Designing a nanobody against Campylobacterota phosphomannomutase

The target is phosphomannomutase from Campylobacterota, possibly a single domain of it.

Target sequence: MKSFKIKDRIFKLSDIKRFYTAVVIKSGYGDEVTEISFKWFDSEGKGRVEPIGFGIFIITKDEHKYQFLFNTREELDEQMGLIHLEINHP

Starting nanobody, numbered sequentially rather than by an antibody scheme: QVQLQESGGGLVQAGGSLRLSCTVSGRISIFYTLGWFRQAAGKGREFVAAMNWGLELTYHTDSVKGRFTISKDSAKNTMYLQMNSLKPEDTAVYYCAHLELNGGPPTEDDVDNWGQGTQVTVSS

Here is the predicted structure of the unmutated complex.
């Protein structure tokens, strides 16, 4: 059974409904934040919005949503690399 | 950037089955999402199904759930769409696509690059 770890949490692939990455930015209303695509961030948002973080998002089949934010794209890429290793070489 | 080539389209009677193939050239990240969109005459391209390459998580639009199955053969760098119980409303050009998933339903604006398309025609 394939699984992987992010921070102190373990995910079984069989429990995951959706897995994606996105950039988190402030919406402009108090503490509200929103997800935008990397495509939008790199094209429309580049130099115009400040990212709060670069995230991995997991929605499990029981409809819980998990968010893991990283300060840099390099840190996100490193975590994605660890997931790759865990899935292929548990 | 990956290159995408579809095959397997054709003419089939309602209730029949067809398997589409998408051969992918270039390096495929295990985190790439590859999938299928379709375009009926006079309409935009709509999402059909997709999968994360390495995680093998699959996503289907409601109208094809239970009838279409997306899968892959990693050794051949090929993704498949098995289409069963075909209906005339499934008639369209089917496109293989590399797309960026997000929290919402996939749209054509999420697609990074497209294949050339393969025609599927379902006669009544």
């Amino acid at each position: 059974m394939k699984s992987f770890k992010i921070k102190d949490r373990i995910f079984k692939l069989s429990d995951i409904k959706r897995f994606y990455t996105a950039v988190v930015i402030k919406s402009g209303y108090g503490d509200e934040v929103t997800e935008i695509s990397f495509k939008w961030f790199d094209s429309e948002g580049k130099g115009r919005v400040e990212p709060i973080g670069f995230g991995i998002f997991i929605i499990t089949k029981d409809e819980h949503k998990y968010q893991f934010l990283f300060n840099t794209r390099e840190e996100l890429d490193e975590q994605m690399g660890l997931i790759h290793l865990e899935i292929n070489h548990p | 950037q990956v290159q995408l080539q579809e095959s397997g389209g054709g003419l089939v009677q309602a209730g029949g089955s067809l398997r589409l193939s998408c051969t992918v050239s270039g390096r495929i990240s295990i985190f790439y999402t590859l999938g299928w969109f379709r375009q009926a005459a006079g309409k935009g391209r709509e999402f059909v199904a997709a999968m994360n390459w390495g995680l093998e998580l699959t996503y289907h639009t409601d109208s094809v759930k239970g009838r279409f199955t997306i899968s892959k053969d990693s050794a051949k760098n090929t993704m498949y769409l098995q289409m069963n119980s075909l209906k005339p409303e499934d008639t369209a050009v089917y496109y293989c696509a590399h797309l960026e998933l997000n929290g919402g339903p996939p749209t054509e604006d999420d697609v990074d690059n497209w294949g050339q398309g393969t025609q599927v025609t379902v006669s009544s």

All structures and outcomes here are computed predictions of the interface, with no experiment behind them.

1. The first candidate combines Tyr59Ile in the nanobody's CDR2 with Gly104Tyr in CDR3. It underperforms the starting design in silico by a wide margin. Originally, both positions engage Arg18 on a target strand, Tyr59 by resting against it and Gly104 through a backbone hydrogen bond. The mutant cannot be placed reliably on the target, so its contacts are unknown. Disturbing two partners of the same arginine may be too much, and the starting design remains the incumbent.

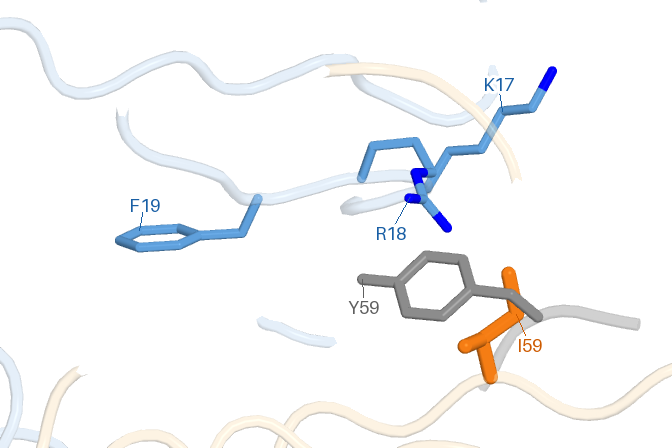
Tyr59Ile beside target Lys17, Arg18 and Phe19, with the old side chain in gray, the new one in orange and the target's residues in blue. In every panel, a dashed line is a polar contact in that particular model; some don't hold up in repeat predictions, and the text doesn't count them.

2. Ile30Arg in CDR1 comes with Leu57Phe in CDR2, and the pair underperforms the incumbent. Arg30 lies against target His84, as the isoleucine does. Phe57 extends the leucine's contact with target Ile16 to Leu13 and Phe19, but the binder's Phe31 loses its hold on target Phe19, Ile83 and His84. That loss may outweigh the added packing, though neither mutation can be singled out.

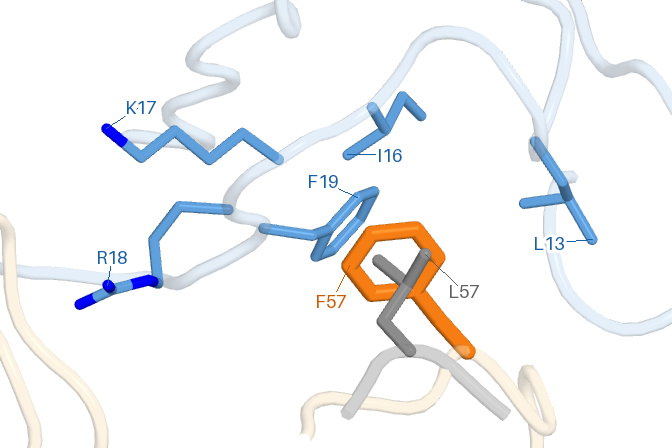
Leu57Phe among target Leu13, Ile16, Lys17, Arg18 and Phe19.

3. Gly104Asp, alone in CDR3, performs on a par with the incumbent and is not adopted. The aspartate keeps the backbone hydrogen bond to target Arg18 but forms no salt bridge with it, despite their opposite charges. Elsewhere, the binder's Leu57 and Tyr59 gain contacts with target Phe19 while its Phe31 loses packing, and these shifts may cancel.

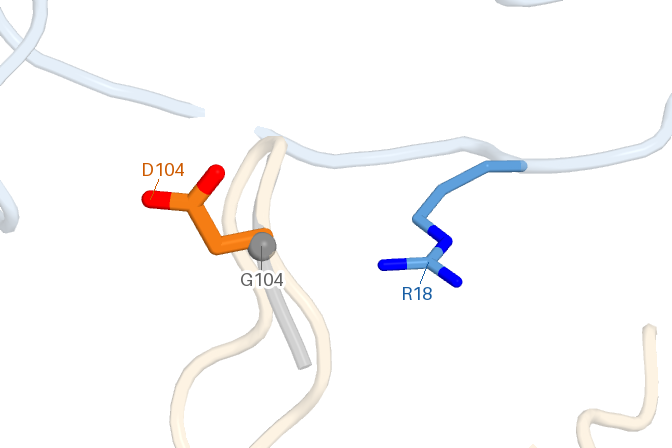
Gly104Asp next to target Arg18.

4. With Asn52Met and Tyr59Trp, both in CDR2, the nanobody underperforms in silico. Met52 settles against target Phe19, which the asparagine only grazes. Trp59, however, gives up the tyrosine's packing on target Arg18 and merely brushes Lys17. The binder's Asn102 also loses its backbone bond to Arg18, and its Phe31 and Leu55 shed some packing. A new salt bridge from binder Asp112 to target Lys39 apparently does not compensate.

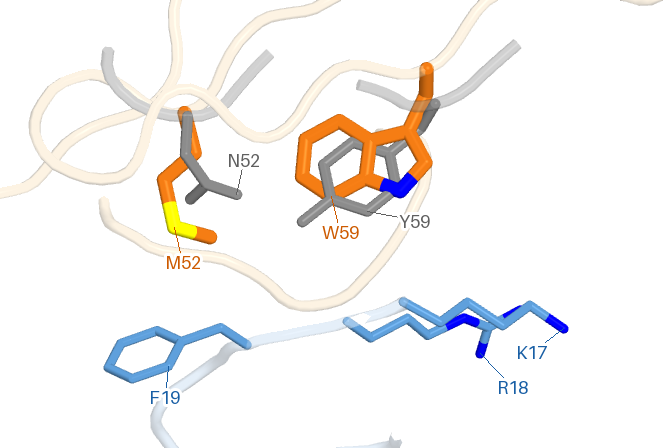
Tyr59Trp and Asn52Met with target Lys17, Arg18 and Phe19.

5. This candidate carries Tyr59Arg in CDR2 and Asn102Leu in CDR3. It roughly matches the incumbent, which stays in place. Arg59 replaces aromatic packing with a positive charge near target Arg18, a presumably unfavorable pairing. Leu102 trades a backbone bond to Arg18 for packing against target Tyr20, Ile36 and Ser37, while binder Gly103 takes over from Gly104 in bonding to that arginine. The tie could conceal a gain at one site and a cost at the other.

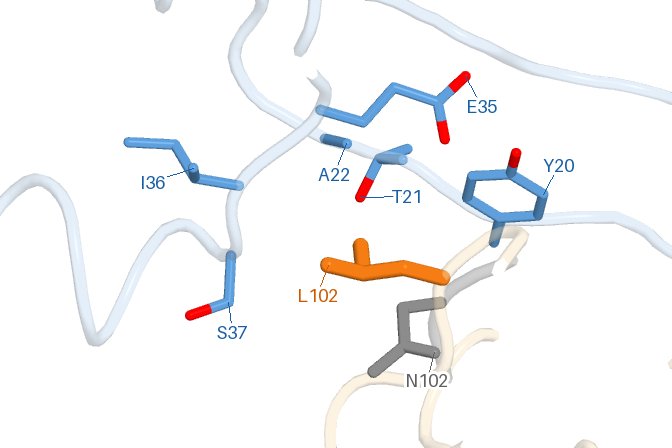
Asn102Leu with nearby target residues, including Tyr20, Ile36 and Ser37.

6. Leu57Lys in CDR2 is paired with Asn102Trp in CDR3, and the result underperforms severely. In the incumbent, Leu57 touches target Ile16 and Asn102 makes a backbone hydrogen bond to target Arg18. No trustworthy model of the mutant complex emerges. A charge beside a hydrophobic residue and a bulky ring in a closely fitted loop are both plausible liabilities, but there are no new contacts to decide between them.

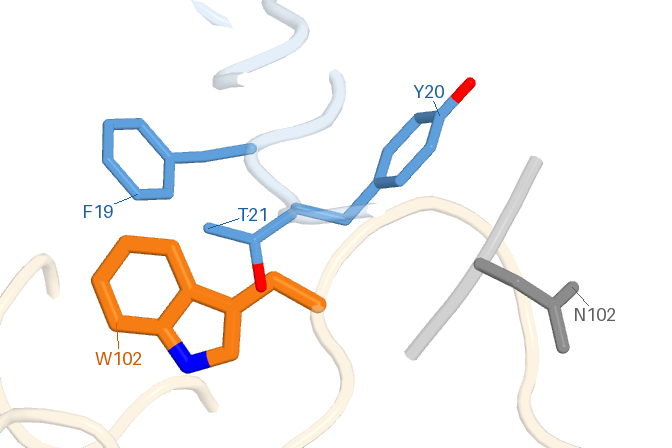
Asn102Trp laid onto the earlier design's pose, with target Phe19, Tyr20 and Thr21.

7. Tyr59Gly removes a CDR2 side chain entirely. The candidate greatly underperforms in silico. Where the tyrosine lies against target Arg18, glycine has nothing to offer, and the prediction no longer settles on a dependable binding arrangement. Because the mutation stands alone, the loss belongs to position 59. It may reflect the missing packing, a more flexible backbone, or both.

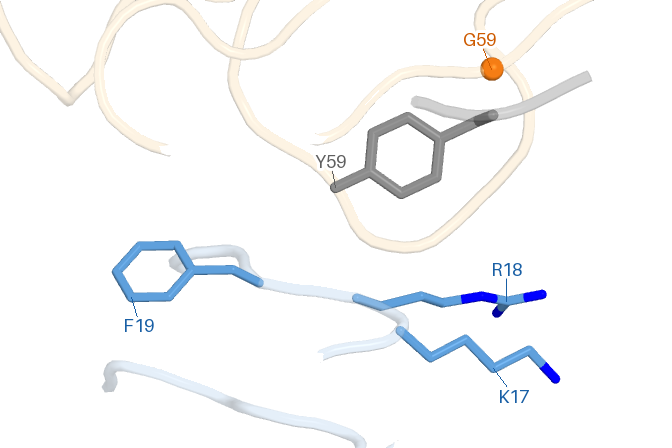
Tyr59Gly opposite target Lys17, Arg18 and Phe19.

8. Phe31Arg, in CDR1, outperforms the incumbent in silico. The phenylalanine sits among target Phe19, Met80, Ile83 and His84, whereas the arginine runs along Thr21, Phe38 and Leu76 and forms a salt bridge with Asp77 on a target helix. Arginine probably suits this spot because its long stem can pack while its tip reaches an acid. The binder's Ile30 also gains target Met80, its Leu57 gains Phe19, and its Tyr59 hydrogen-bonds to the Phe19 backbone, although its Leu55 lets go of Leu13. This candidate becomes the incumbent.

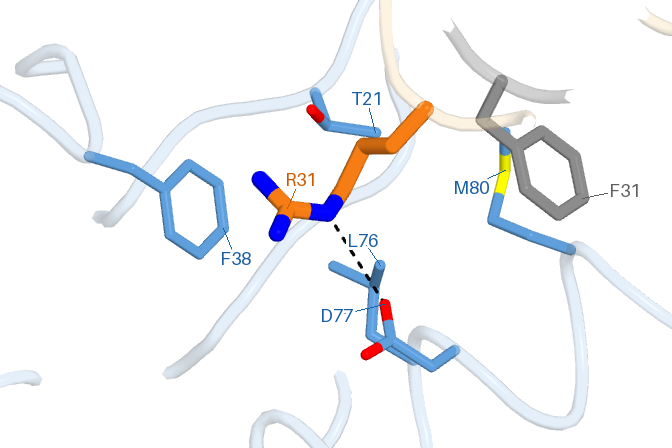
Phe31Arg, with the old binder laid onto the new pose, among target Thr21, Phe38, Leu76, Asp77 and Met80.

9. Made on the Arg31 background, Tyr59His in CDR2 underperforms. Histidine still leans on target Arg18, but the tyrosine's hydrogen bond to the backbone of target Phe19 disappears. The likely reading is that a smaller ring can preserve packing yet lacks the reach of tyrosine's hydroxyl group. Tyr59 is retained.

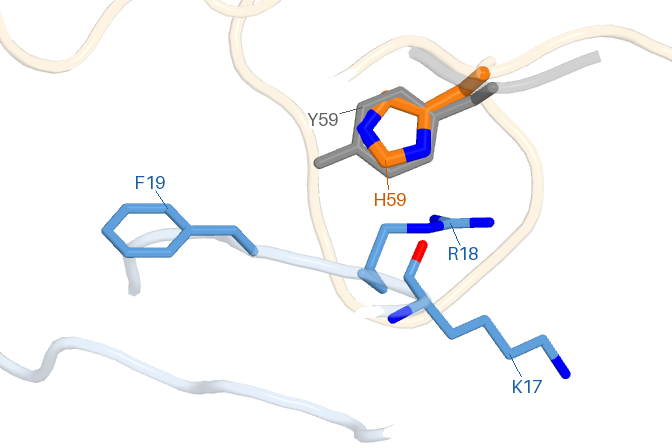
Tyr59His alongside target Lys17, Arg18 and Phe19.

10. Leu57Phe in CDR2 now accompanies Gly104Ser in CDR3. Together they underperform the incumbent by a large margin. Phe57 meets the same target residues as the leucine, namely Leu13, Ile16 and Phe19, and Ser104 keeps the backbone bond to target Arg18. The binder even adds a backbone hydrogen bond from Gly54 to target His84 and a salt bridge from Asp112 to target Lys39. The contacts do not explain this result.

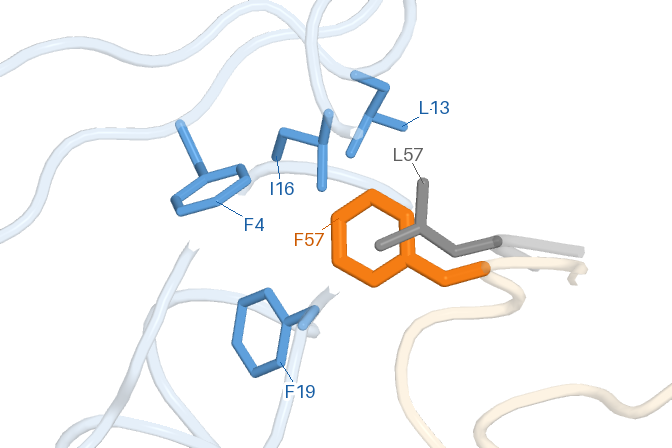
Leu57Phe surrounded by target Phe4, Leu13, Ile16 and Phe19.

11. A candidate with Leu55Phe in CDR2 and Gly103Val in CDR3 underperforms in silico. Leu55 rests on target Phe19, and the phenylalanine additionally reaches Met80, Ile83, His84 and Ile87 along a target helix. Val103 presses against target Tyr20 and Glu35, where glycine only skims Arg18, Tyr20 and Ile59. The cause of the decline is unclear from these contacts, but more packing evidently does not guarantee better predicted binding.

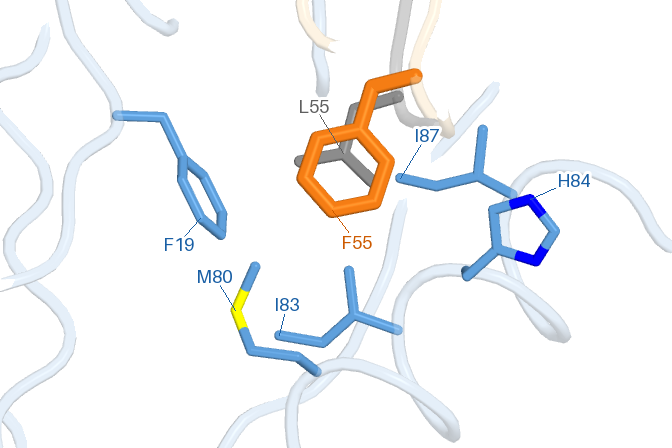
Leu55Phe facing target Phe19, Met80, Ile83, His84 and Ile87.

12. Gly103Glu and Asp109Gly, both in CDR3, yield a candidate that outperforms the incumbent. In place of glycine's glancing contacts, Glu103 lies along target Tyr20, Ile59 and Lys65 and forms a salt bridge with that lysine. It also comes near the like-charged target Glu35, a cost that the bridge and packing may outweigh. Position 109 goes from a faint touch on target Lys39 to no lasting contact. The geometry points to Glu103, but the pair does not isolate its effect, and both mutations are carried forward.

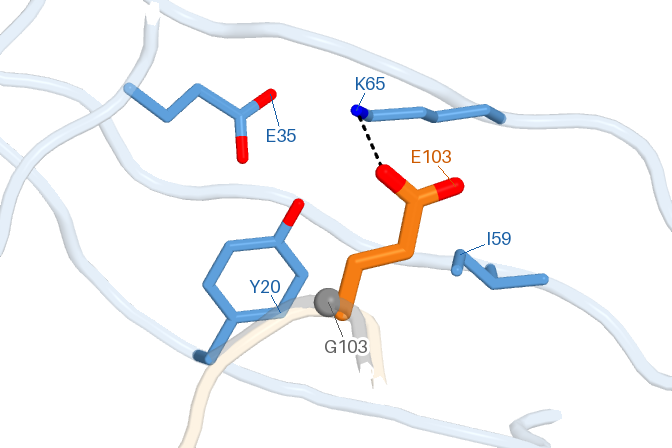
Gly103Glu with target Tyr20, Glu35, Ile59 and Lys65.

13. Asn52Thr in CDR2 joins Asp112Tyr in CDR3, and the combination outperforms in silico. Thr52 has no persistent contact, giving up only the asparagine's brush with target Phe19. Tyr112 lies against target Lys39, which the aspartate scarcely reaches, perhaps because a ring offers a broad surface for lysine's long chain. Binder Gly109 gains a backbone bond to the same lysine. In CDR1, Arg31 leaves target Thr21 and Phe38 and takes over Met80 from Ile30. Both mutations enter the new incumbent, with their individual shares unresolved.

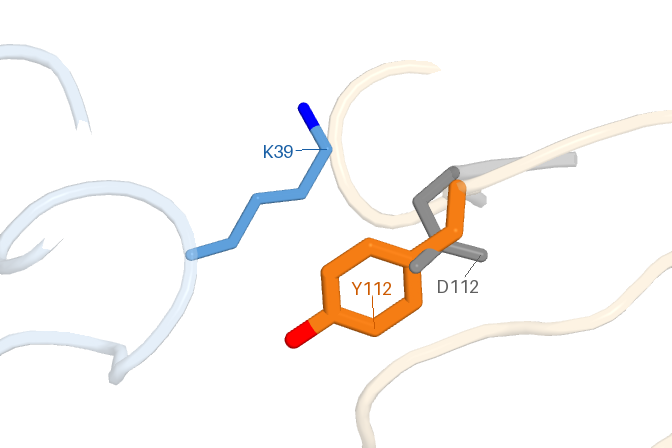
Asp112Tyr beside target Lys39.

14. Gly109Asp restores the original residue at this CDR3 position and comes out about level with the incumbent. Either residue makes the backbone hydrogen bond to target Lys39, so the side chain seems to matter little. This supports Glu103 as the source of the gain in candidate 12, although the background has since changed. Gly109 stays.

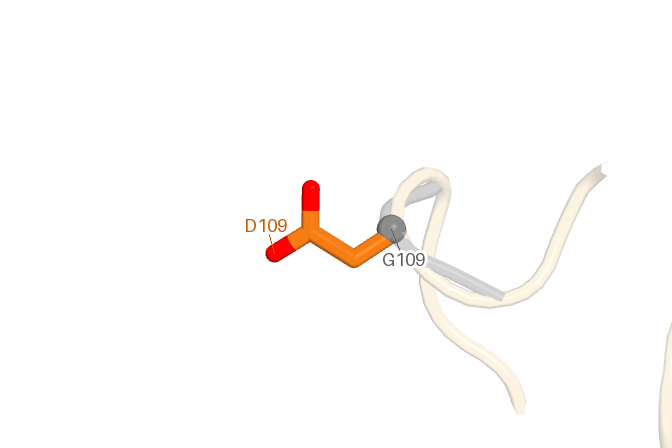
Gly109Asp, with no target residue close enough to be drawn.

15. Asn102Gly in CDR3 leaves in silico performance essentially unchanged. Glycine maintains the hydrogen bond to target Arg18, as expected for a bond made through the backbone. The binder's Leu57 slips off target Ile16 without an evident penalty. The asparagine side chain appears dispensable, but removing it brings no advantage, and the incumbent keeps it.

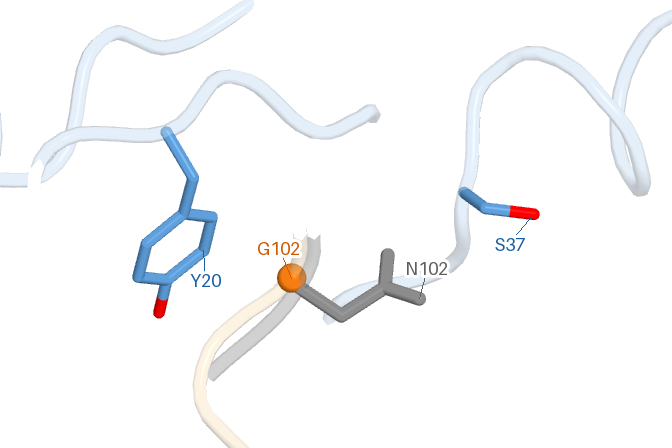
Asn102Gly near target Tyr20 and Ser37.

16. Arg31Phe returns CDR1 to its starting sequence, and this candidate underperforms. In the incumbent, Arg31 contacts target Asp77 and Met80 and hydrogen-bonds to the Asp77 backbone. Phenylalanine, with no side-chain donor, keeps only Met80. Binder Tyr59 also loses its bond to target Phe19, although binder Glu103 gains a backbone bond to Arg18. Arginine is thus preferred in two backgrounds, probably because it can make a polar interaction with Asp77.

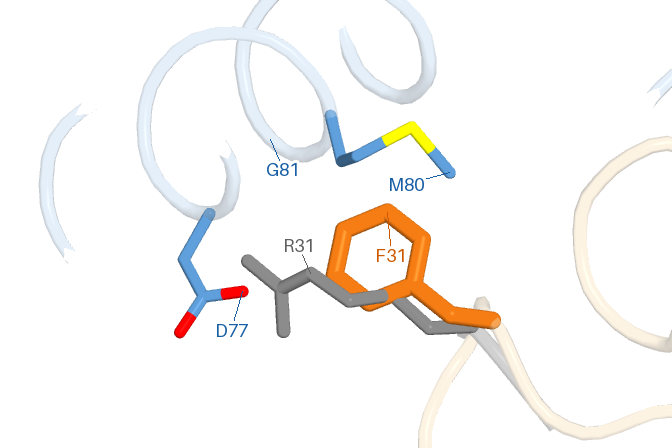
Arg31Phe next to target Asp77, Met80 and Gly81.

17. Gly104Tyr and Tyr112Arg are combined in CDR3. The candidate underperforms heavily in silico. Tyr104 lies against target Arg18 but forfeits the glycine's backbone hydrogen bond. Arg112 hardly meets target Lys39, where the tyrosine packs, possibly because the two positive charges repel. Contacts also shift in CDR1, and binder Glu100 loses target Ser37. Either mutation could account for the drop, and neither is kept.

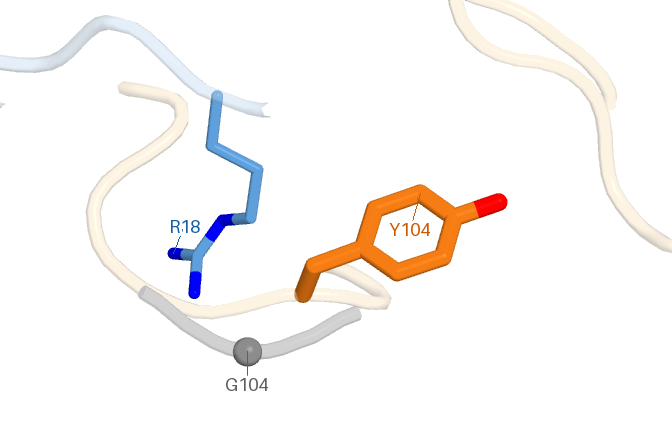
Gly104Tyr alongside target Arg18.

The best design overall is candidate 13, which carries Phe31Arg, Asn52Thr, Gly103Glu, Asp109Gly and Asp112Tyr. It far outperforms the starting nanobody in silico, and its interface is predicted with confidence.

Final sequence: QVQLQESGGGLVQAGGSLRLSCTVSGRISIRYTLGWFRQAAGKGREFVAAMTWGLELTYHTDSVKGRFTISKDSAKNTMYLQMNSLKPEDTAVYYCAHLELNEGPPTEGDVYNWGQGTQVTVSS

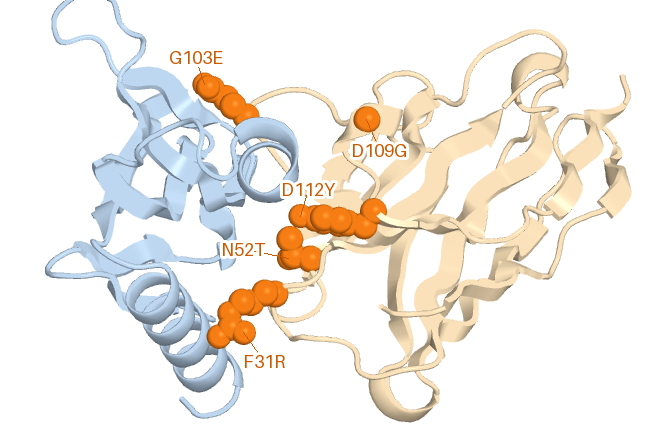
The whole final complex, with the target in pale blue, the binder in pale orange and the side chains that differ from the start as orange spheres.

The predictions favor a binder that holds the target strand around Arg18 and Phe19 with both CDR2 and CDR3. In CDR2, that means tyrosine at 59 to pack against Arg18 and bond to the Phe19 backbone, with leucines at 55 and 57 covering the target's hydrophobic Leu13, Ile16, Phe19 and Ile87. In CDR3, positions 102 and 104 supply backbone bonds to Arg18, with glycine tolerated at 102 and aspartate at 104.

Around this core, the predictions favor arginine at 31 to reach target Asp77 and Met80, while the neighboring Ile30 rests on target His84. They also favor designs with glutamate at 103 facing target Lys65 and tyrosine at 112 against target Lys39, though each arrives with a second mutation. Binder Glu100 bonds to the target backbone at Phe38 and Lys39, and position 109 engages Lys39 as either glycine or aspartate.

The clearest things to avoid are glycine or histidine at 59 and phenylalanine at 31. Phenylalanine at 55 or 57, lysine at 57, tryptophan at 102, tyrosine or serine at 104 and arginine at 112 also merit caution, although they underperform only as members of pairs. Extra contact alone is a poor guide to predicted binding against this target.